User: The target is an ACT domain-containing protein from Candidatus Verstraetearchaeota.

Target sequence: MHFLDNGLWHLVEDVADKYVVIIAIGPDRSGLIAEITSVIADFGCNIEDMDQVVMHGIFILSLLVNISPDVSVLEKMRTKLQYRCHELGLEVTFYYAGTK

Starting binder: NNLTKEDKALLAVLIGIFYSPKEGEGREKIYKIVLQNLSPEKIAKVFRFGVELSPPEERQKYFNILLEKLKKFLPEEEVKETEKLMIEVLKEQ

The two are predicted to dock like this:
């Protein structure tokens, strides 16, 4: 949508995307990616990249998730994902965009 | 036991940098976000484990690849501190 007010148009386009990196680790078994990604999809967040490694029976999943459409869902998604991963025998860690 | 499950997950991400570096905007964002959340000491610890799993002839290559990512994503002072620790890791070999 393009507005006649150039100032408002520029402010809307300057909003930067917000990202979280999600790392899940635990004993490997079938269906883990599907379980994790369906939780994220239920909150409407876009998974922009994903990598999966299995090392000596240990499942490791890294996800780049864009939360910009609605950053307020992050807390609910994190809580549900922590609970779901715990049920699956996985630990999950969240890394937020920003320098530390 | 000095490694948490989180440390192992971070090692697996950094192993991707060492053994099979992927190119792409999404992969680069993952490296940036992960590295920005780690202290120089943690990065050097993870580098040590990567080096110990690597053939000796590949260790300088992995040092160079990780240093390239550090320079790309971290402030100069943090890069210098981390590089110093990584050099000490190689000397222990």
């Amino acid at each position: 949508m393009h507005f006649l007010d150039n100032g408002l148009w520029h402010l809307v386009e300057d909003v930067a995307d917000k990202y979280v990196v999600i790392i899940a680790i635990g004993p490997d078994r079938s269906g883990l990616i599907a379980e994790i990604t369906s939780v994220i999809a239920d909150f409407g967040c876009n998974i922009e990249d994903m990598d999966q490694v299995v090392m000596h029976g240990i499942f490791i999943l890294s996800l780049l998730v864009n939360i910009s459409p609605d950053v307020s869902v992050l807390e609910k998604m994190r809580t549900k994902l922590q609970y779901r991963c715990h049920e699956l025998g996985l630990e999950v860690t969240f890394y937020y965009a920003g320098t530390k | 036991n000095n490694l948490t499950k989180e440390d192992k997950a971070l090692l697996a991400v950094l192993i991707g940098i060492f053994y099979s570096p992927k190119e792409g905007e999404g992969r680069e964002k993952i490296y940036k976000i992960v590295l920005q959340n780690l202290s120089p000491e943690k990065i050097a610890k993870v580098f040590r484990f990567g080096v110990e799993l690597s053939p000796p002839e590949e260790r300088q290559k992995y040092f160079n690849i990780l240093l390239e990512k550090l320079k790309k994503f971290l402030p100069e002072e943090e890069v210098k501190e981390t590089e110093k620790l990584m050099i000490e890791v190689l000397k222990e070999q």

All structures and outcomes here are computed predictions, not assay results.

In the first trial, what's the likely effect of tryptophan in place of the binder's Arg27 and isoleucine in place of Leu38?

Advisor: Likely a loss in binding, with no reliable pose. Arg27 forms salt bridges with the target's Asp49 and Asp51, which tryptophan cannot do, while Leu38 only grazes the target's Lys100. Either mutation could be responsible. The starting design remains the baseline, the best so far.

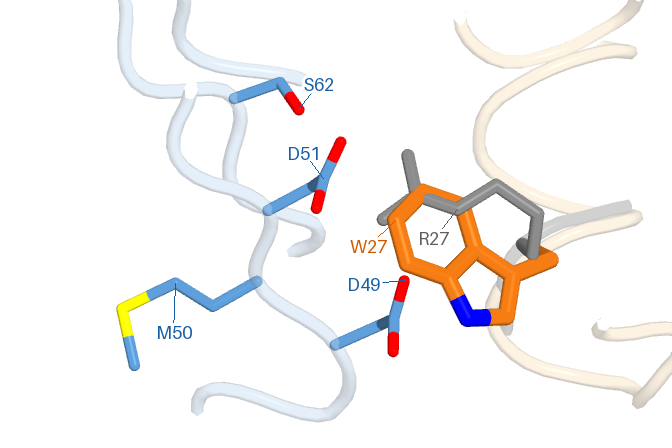
Tryptophan in place of Arg27, overlaid on the earlier pose near the target's Asp49 and Asp51, with the old side chain gray, the new orange and target residues blue. Each close-up shows one of several predicted models, with close polar atoms joined by dashes; some don't hold up in repeat predictions, and the text doesn't count them.

User: Say whether valine in place of Arg27, with glutamate in place of Gln36, raises binding.

Advisor: It doesn't; predicted binding is flat. Val27 keeps only a backbone hydrogen bond to the target's Asp49, and position 36 stays peripheral. Arginine's salt bridges therefore look dispensable here.

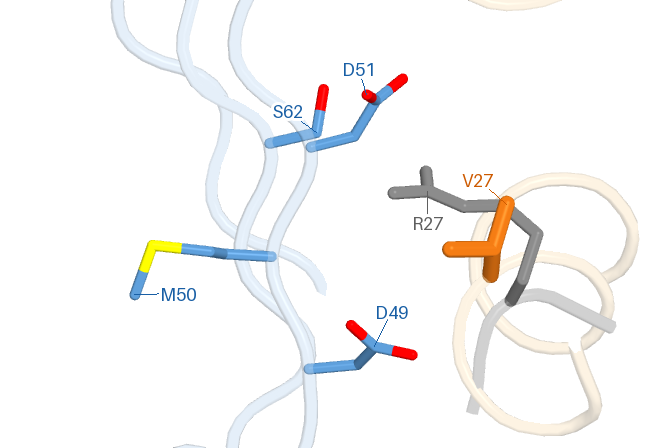
Valine in place of Arg27, near the target's Asp49 and Asp51.

User: Is the variant with threonine in place of both Ile33 and Asn37 worth pursuing?

Advisor: No, it's predicted to bind worse, and its placement is uncertain. Ile33 rests against the target's Val21, Tyr95 and Ala97, while Asn37 hydrogen-bonds to the backbone of the target's Tyr96. Threonine may be too polar for the former role or too short for the latter.

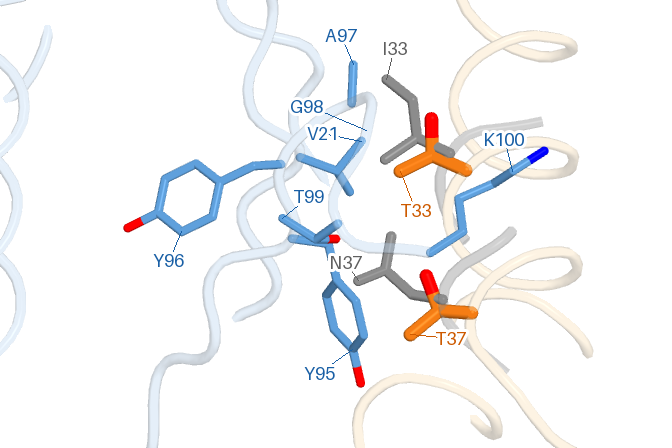
Threonine in place of Ile33 and Asn37, near the target's Val21, Tyr95 and Tyr96.

User: What's the likely effect of arginine in place of Lys8 and phenylalanine in place of Gln36?

Advisor: Likely no real change. Lys8 only brushes the target's Ile25; arginine packs against it and pairs with the target's Glu91. Phe36 stays at the fringe. Exposed salt bridges often add little because water competes for the charges.

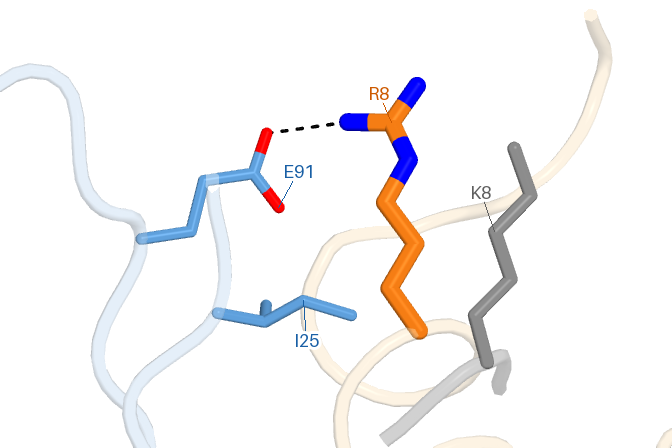
Arginine in place of Lys8, near the target's Ile25 and Glu91.

User: Say whether valine in place of Ile15, with leucine in place of Gly16, raises binding.

Advisor: It does in the prediction, and this becomes the baseline. Position 15 shifts from the target's Met55 to its Ile60. Gly16 had no steady contact, whereas leucine reaches the target's Asp51 and Val53. Covering more of these strands plausibly helps, though neither mutation is tested alone.

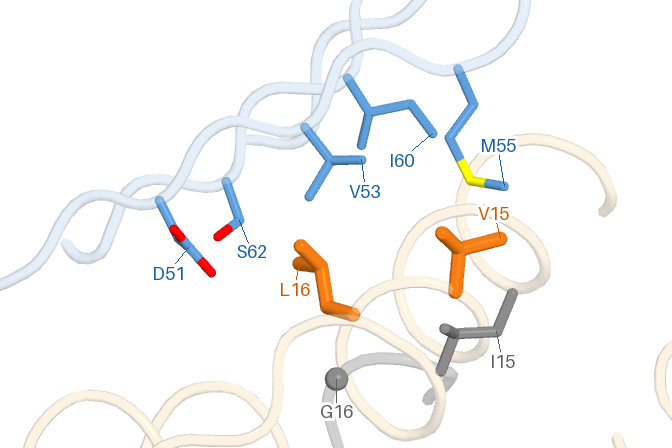
Valine in place of Ile15 and leucine in place of Gly16, near the target's Asp51, Val53, Met55 and Ile60.

User: Is the variant with isoleucine in place of Val15 and methionine in place of Leu66 worth pursuing?

Advisor: No, it's expected to bind worse and has no dependable pose. Val15 sits against the target's Ile60, where a larger residue may fit poorly alongside the binder's Leu16. Leu66 has no steady target contact, but its mutation could affect the binder's fold.

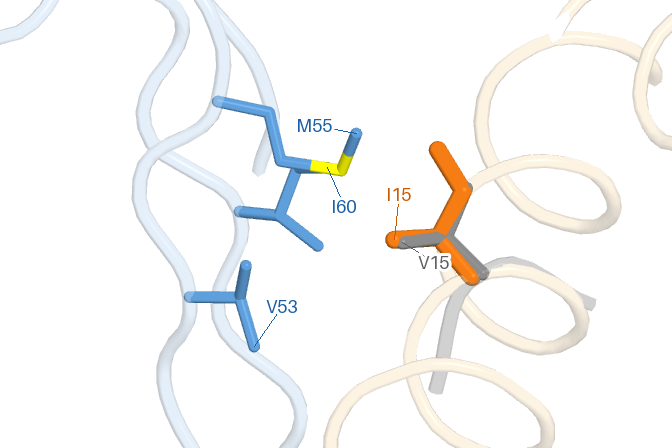
Isoleucine in place of Val15, near the target's Val53, Met55 and Ile60.

User: What's the likely effect of aspartate in place of Lys29?

Advisor: Likely a large loss, with no trustworthy pose. Lys29 hydrogen-bonds to the target's Tyr19 and lies along that ring and the target's Leu64. Aspartate probably lacks the reach, and it brings negative charge near the target's Glu48.

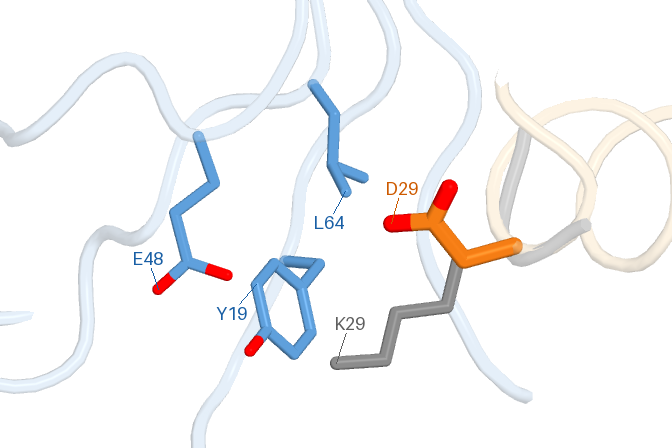
Aspartate in place of Lys29, overlaid on the earlier pose near the target's Tyr19, Glu48 and Leu64.

User: Say whether phenylalanine in place of Ala9, with tyrosine in place of Val34, raises binding.

Advisor: It doesn't; it sharply lowers predicted binding and leaves the pose unresolved. Ala9 fits against the target's Ile23, Thr93 and Tyr95, and Val34 against its Val21 and Tyr95. A ring at either position may hold the helices away from the strands.

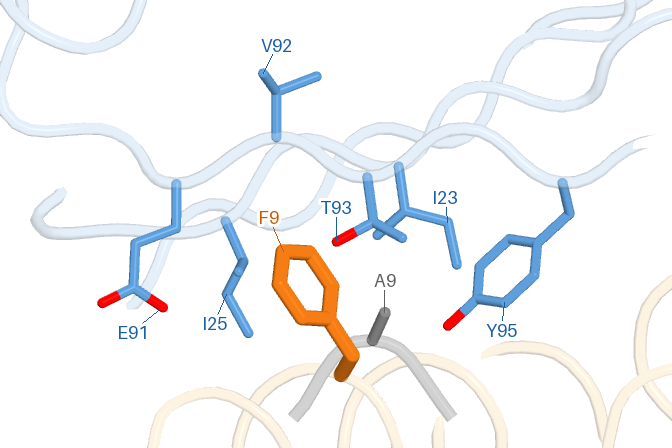
Phenylalanine in place of Ala9, near the target's Ile23, Thr93 and Tyr95.

User: Is the variant with alanine in place of Leu14 worth pursuing?

Advisor: Yes, it's predicted to bind far better and becomes the baseline. Neither residue steadily touches the target, so the effect seems indirect. The binder's Ala12, Leu16 and Ser20 gain contact with the target's Ile25, Ser62 and Val53 respectively, while Ala9 leaves the target's Ile23 and Tyr95. The smaller side chain may let the first helix settle differently.

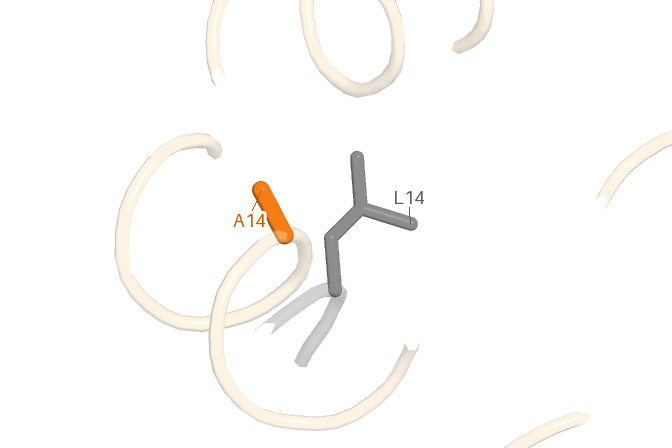
Alanine in place of Leu14, with no target residue close enough to draw.

User: What's the likely effect of aspartate in place of Lys22 and isoleucine in place of Lys29?

Advisor: Likely a loss. Lys22 only skims the target's Asp51, but aspartate puts a like charge beside it. Ile29 keeps contact with the target's Leu64 while losing the hydrogen bond and packing with its Tyr19. Both mutations could contribute.

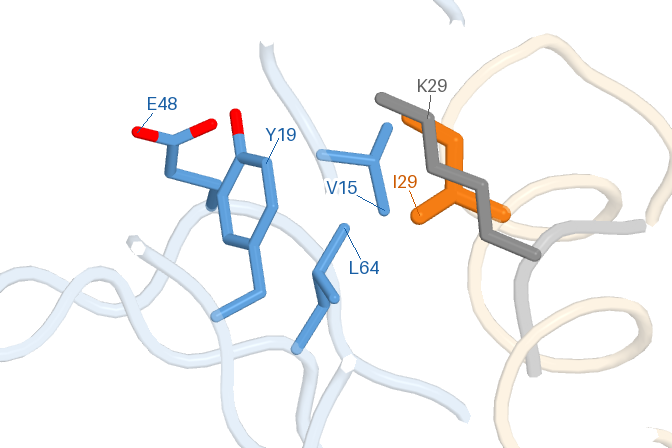
Isoleucine in place of Lys29, near the target's Tyr19, Glu48 and Leu64.

User: Say whether valine in place of Gly26 raises binding.

Advisor: It doesn't; computed binding falls steeply. Glycine lightly touches the target's Asp49 and Leu64, whereas valine presses against Asp49. A branched, nonpolar group may crowd that carboxylate or strain the binder's second helix.

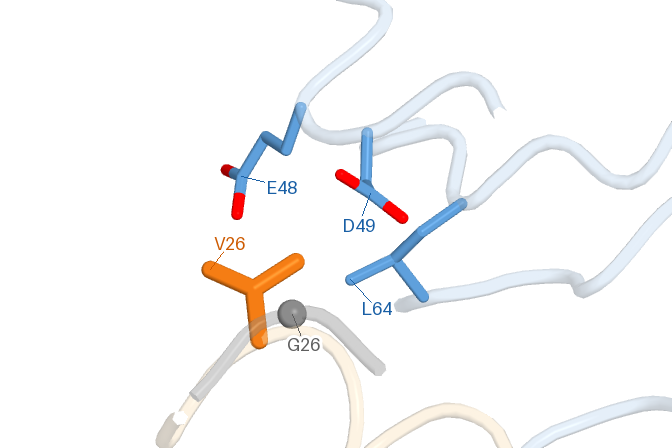
Valine in place of Gly26, near the target's Glu48, Asp49 and Leu64.

User: Is the variant with phenylalanine in place of Ala12 and isoleucine in place of Glu78 worth pursuing?

Advisor: No, it's predicted to bind far worse. Ala12 nestles against the target's Ile25 and Ile60. The ring spreads to the target's Ile23, Val53 and Ser62, but the binder's Val15 and Leu16 lose contacts, suggesting displacement. Ile78 also gives up a salt bridge to the target's Lys100.

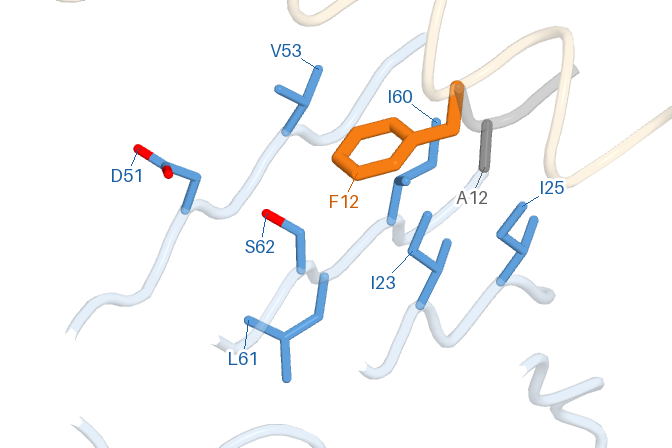
Phenylalanine in place of Ala12, near the target's Ile23, Val53, Ile60 and Ser62.

User: What's the likely effect of phenylalanine in place of Val34 and glutamine in place of Asn37?

Advisor: Likely a large loss. Both keep their predecessors' contacts, with Phe34 also reaching the target's Ile23 and Gln37 hydrogen-bonding to its Thr99. The binder's Ala12 leaves the target's Ile25, but the contacts don't explain so large a drop. Crowding is possible, since the variant with Tyr34 also fares badly.

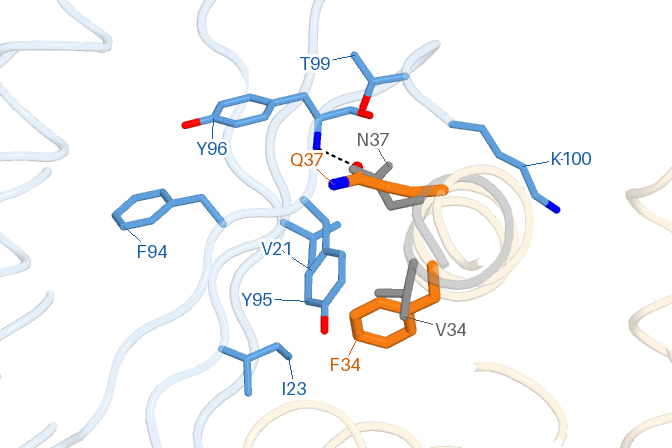
Phenylalanine in place of Val34 and glutamine in place of Asn37, near the target's Val21, Ile23, Tyr95 and Thr99.

User: Say whether phenylalanine in place of Ala12, with histidine in place of Arg27, raises binding.

Advisor: It doesn't; it greatly lowers predicted binding. His27 trades a salt bridge to the target's Asp51 for hydrogen bonding to its Asp49. Phe12 again spreads across the strands, while Val15 loses the target's Ile60 and Leu16 its Ser62. That repeated pattern points toward the ring, without isolating it.

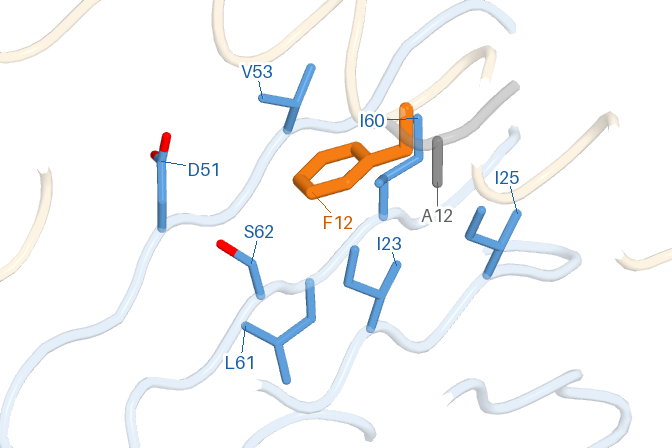
Phenylalanine in place of Ala12, near the target's Ile23, Ile25, Ile60 and Ser62.

User: Is the variant with glutamate in place of Gln36 alone worth pursuing?

Advisor: Not for binding; the prediction is essentially unchanged. Gln36 packs against the target's Lys100 and makes a backbone hydrogen bond with it. Glutamate scarcely touches that lysine despite its opposite charge, so this edge contact seems to matter little.

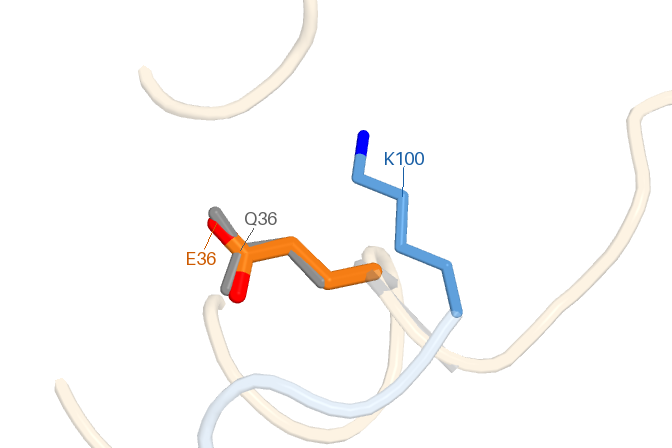
Glutamate in place of Gln36, near the target's Lys100.

User: What's the likely effect of glutamate in place of Leu16 and tryptophan in place of the binder's Tyr19?

Advisor: Likely no real change. Trp19 lies on the target's Met55, as tyrosine does. Glu16 keeps leucine's contact with the target's Ser62, hydrogen-bonds to it and reaches the target's Ile60, perhaps offsetting repulsion from its Asp51.

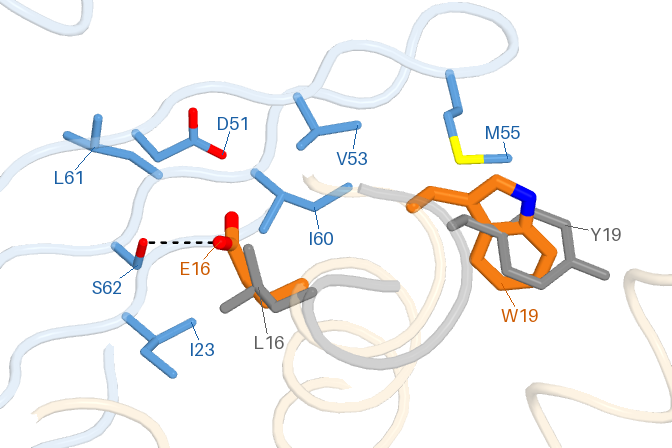
Glutamate in place of Leu16 and tryptophan in place of Tyr19, near the target's Asp51, Met55, Ile60 and Ser62.

User: Say whether arginine in place of Lys22, with histidine in place of Leu35, raises binding.

Advisor: It doesn't; it lowers predicted binding. Arg22 turns a glancing contact into salt bridges with the target's Asp49 and Asp51, while Ser20 loses the target's Val53. Leu35 has no steady target contact, and histidine just grazes the target's Lys100. The contacts leave the loss largely unexplained.

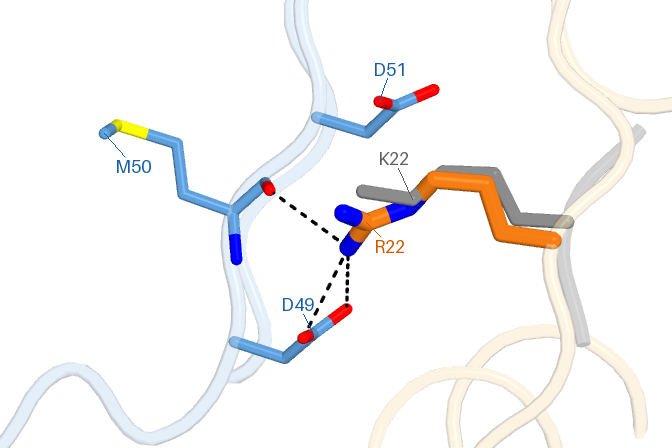
Arginine in place of Lys22, near the target's Asp49 and Asp51.

User: Which design is best overall, and what does this target want?

Advisor: The best carries alanine in place of Leu14, valine in place of Ile15 and leucine in place of Gly16. It has a confidently modelled interface and is predicted to bind far better than the start.

Final binder: NNLTKEDKALLAVAVLIFYSPKEGEGREKIYKIVLQNLSPEKIAKVFRFGVELSPPEERQKYFNILLEKLKKFLPEEEVKETEKLMIEVLKEQ

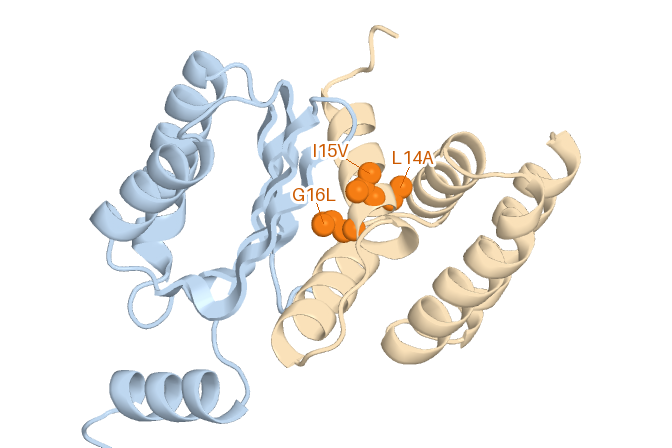
The final complex, with the target pale blue, the binder pale orange and side chains that differ from the start as orange spheres.

The predictions favor two helices lying closely against the target's largely hydrophobic strands. On the first, small Ala9 and Ala12 face the target's Thr93, Ile25 and Ile60, and Val15 covers its Val53, Met55 and Ile60. Position 16 seems to suit a side chain, nonpolar or polar, that reaches the target's Ser62. Alanine is favored over leucine at 14, away from the contact surface.

On the second helix, the predictions favor glycine at 26 and lysine at 29, reaching the target's Tyr19. Aliphatic Ile30, Ile33 and Val34 cover the target's Val21, Leu64 and Tyr95, while Asn37 hydrogen-bonds to its Tyr96 backbone. Position 36 is tolerant.

They disfavor valine at 26, aspartate at 29 and probably aromatic rings at 9, 12 and 34, although those rings appear only alongside other mutations. Variants with extra salt bridges at the rim show no predicted gain, so close fit appears to matter more than added charge pairs.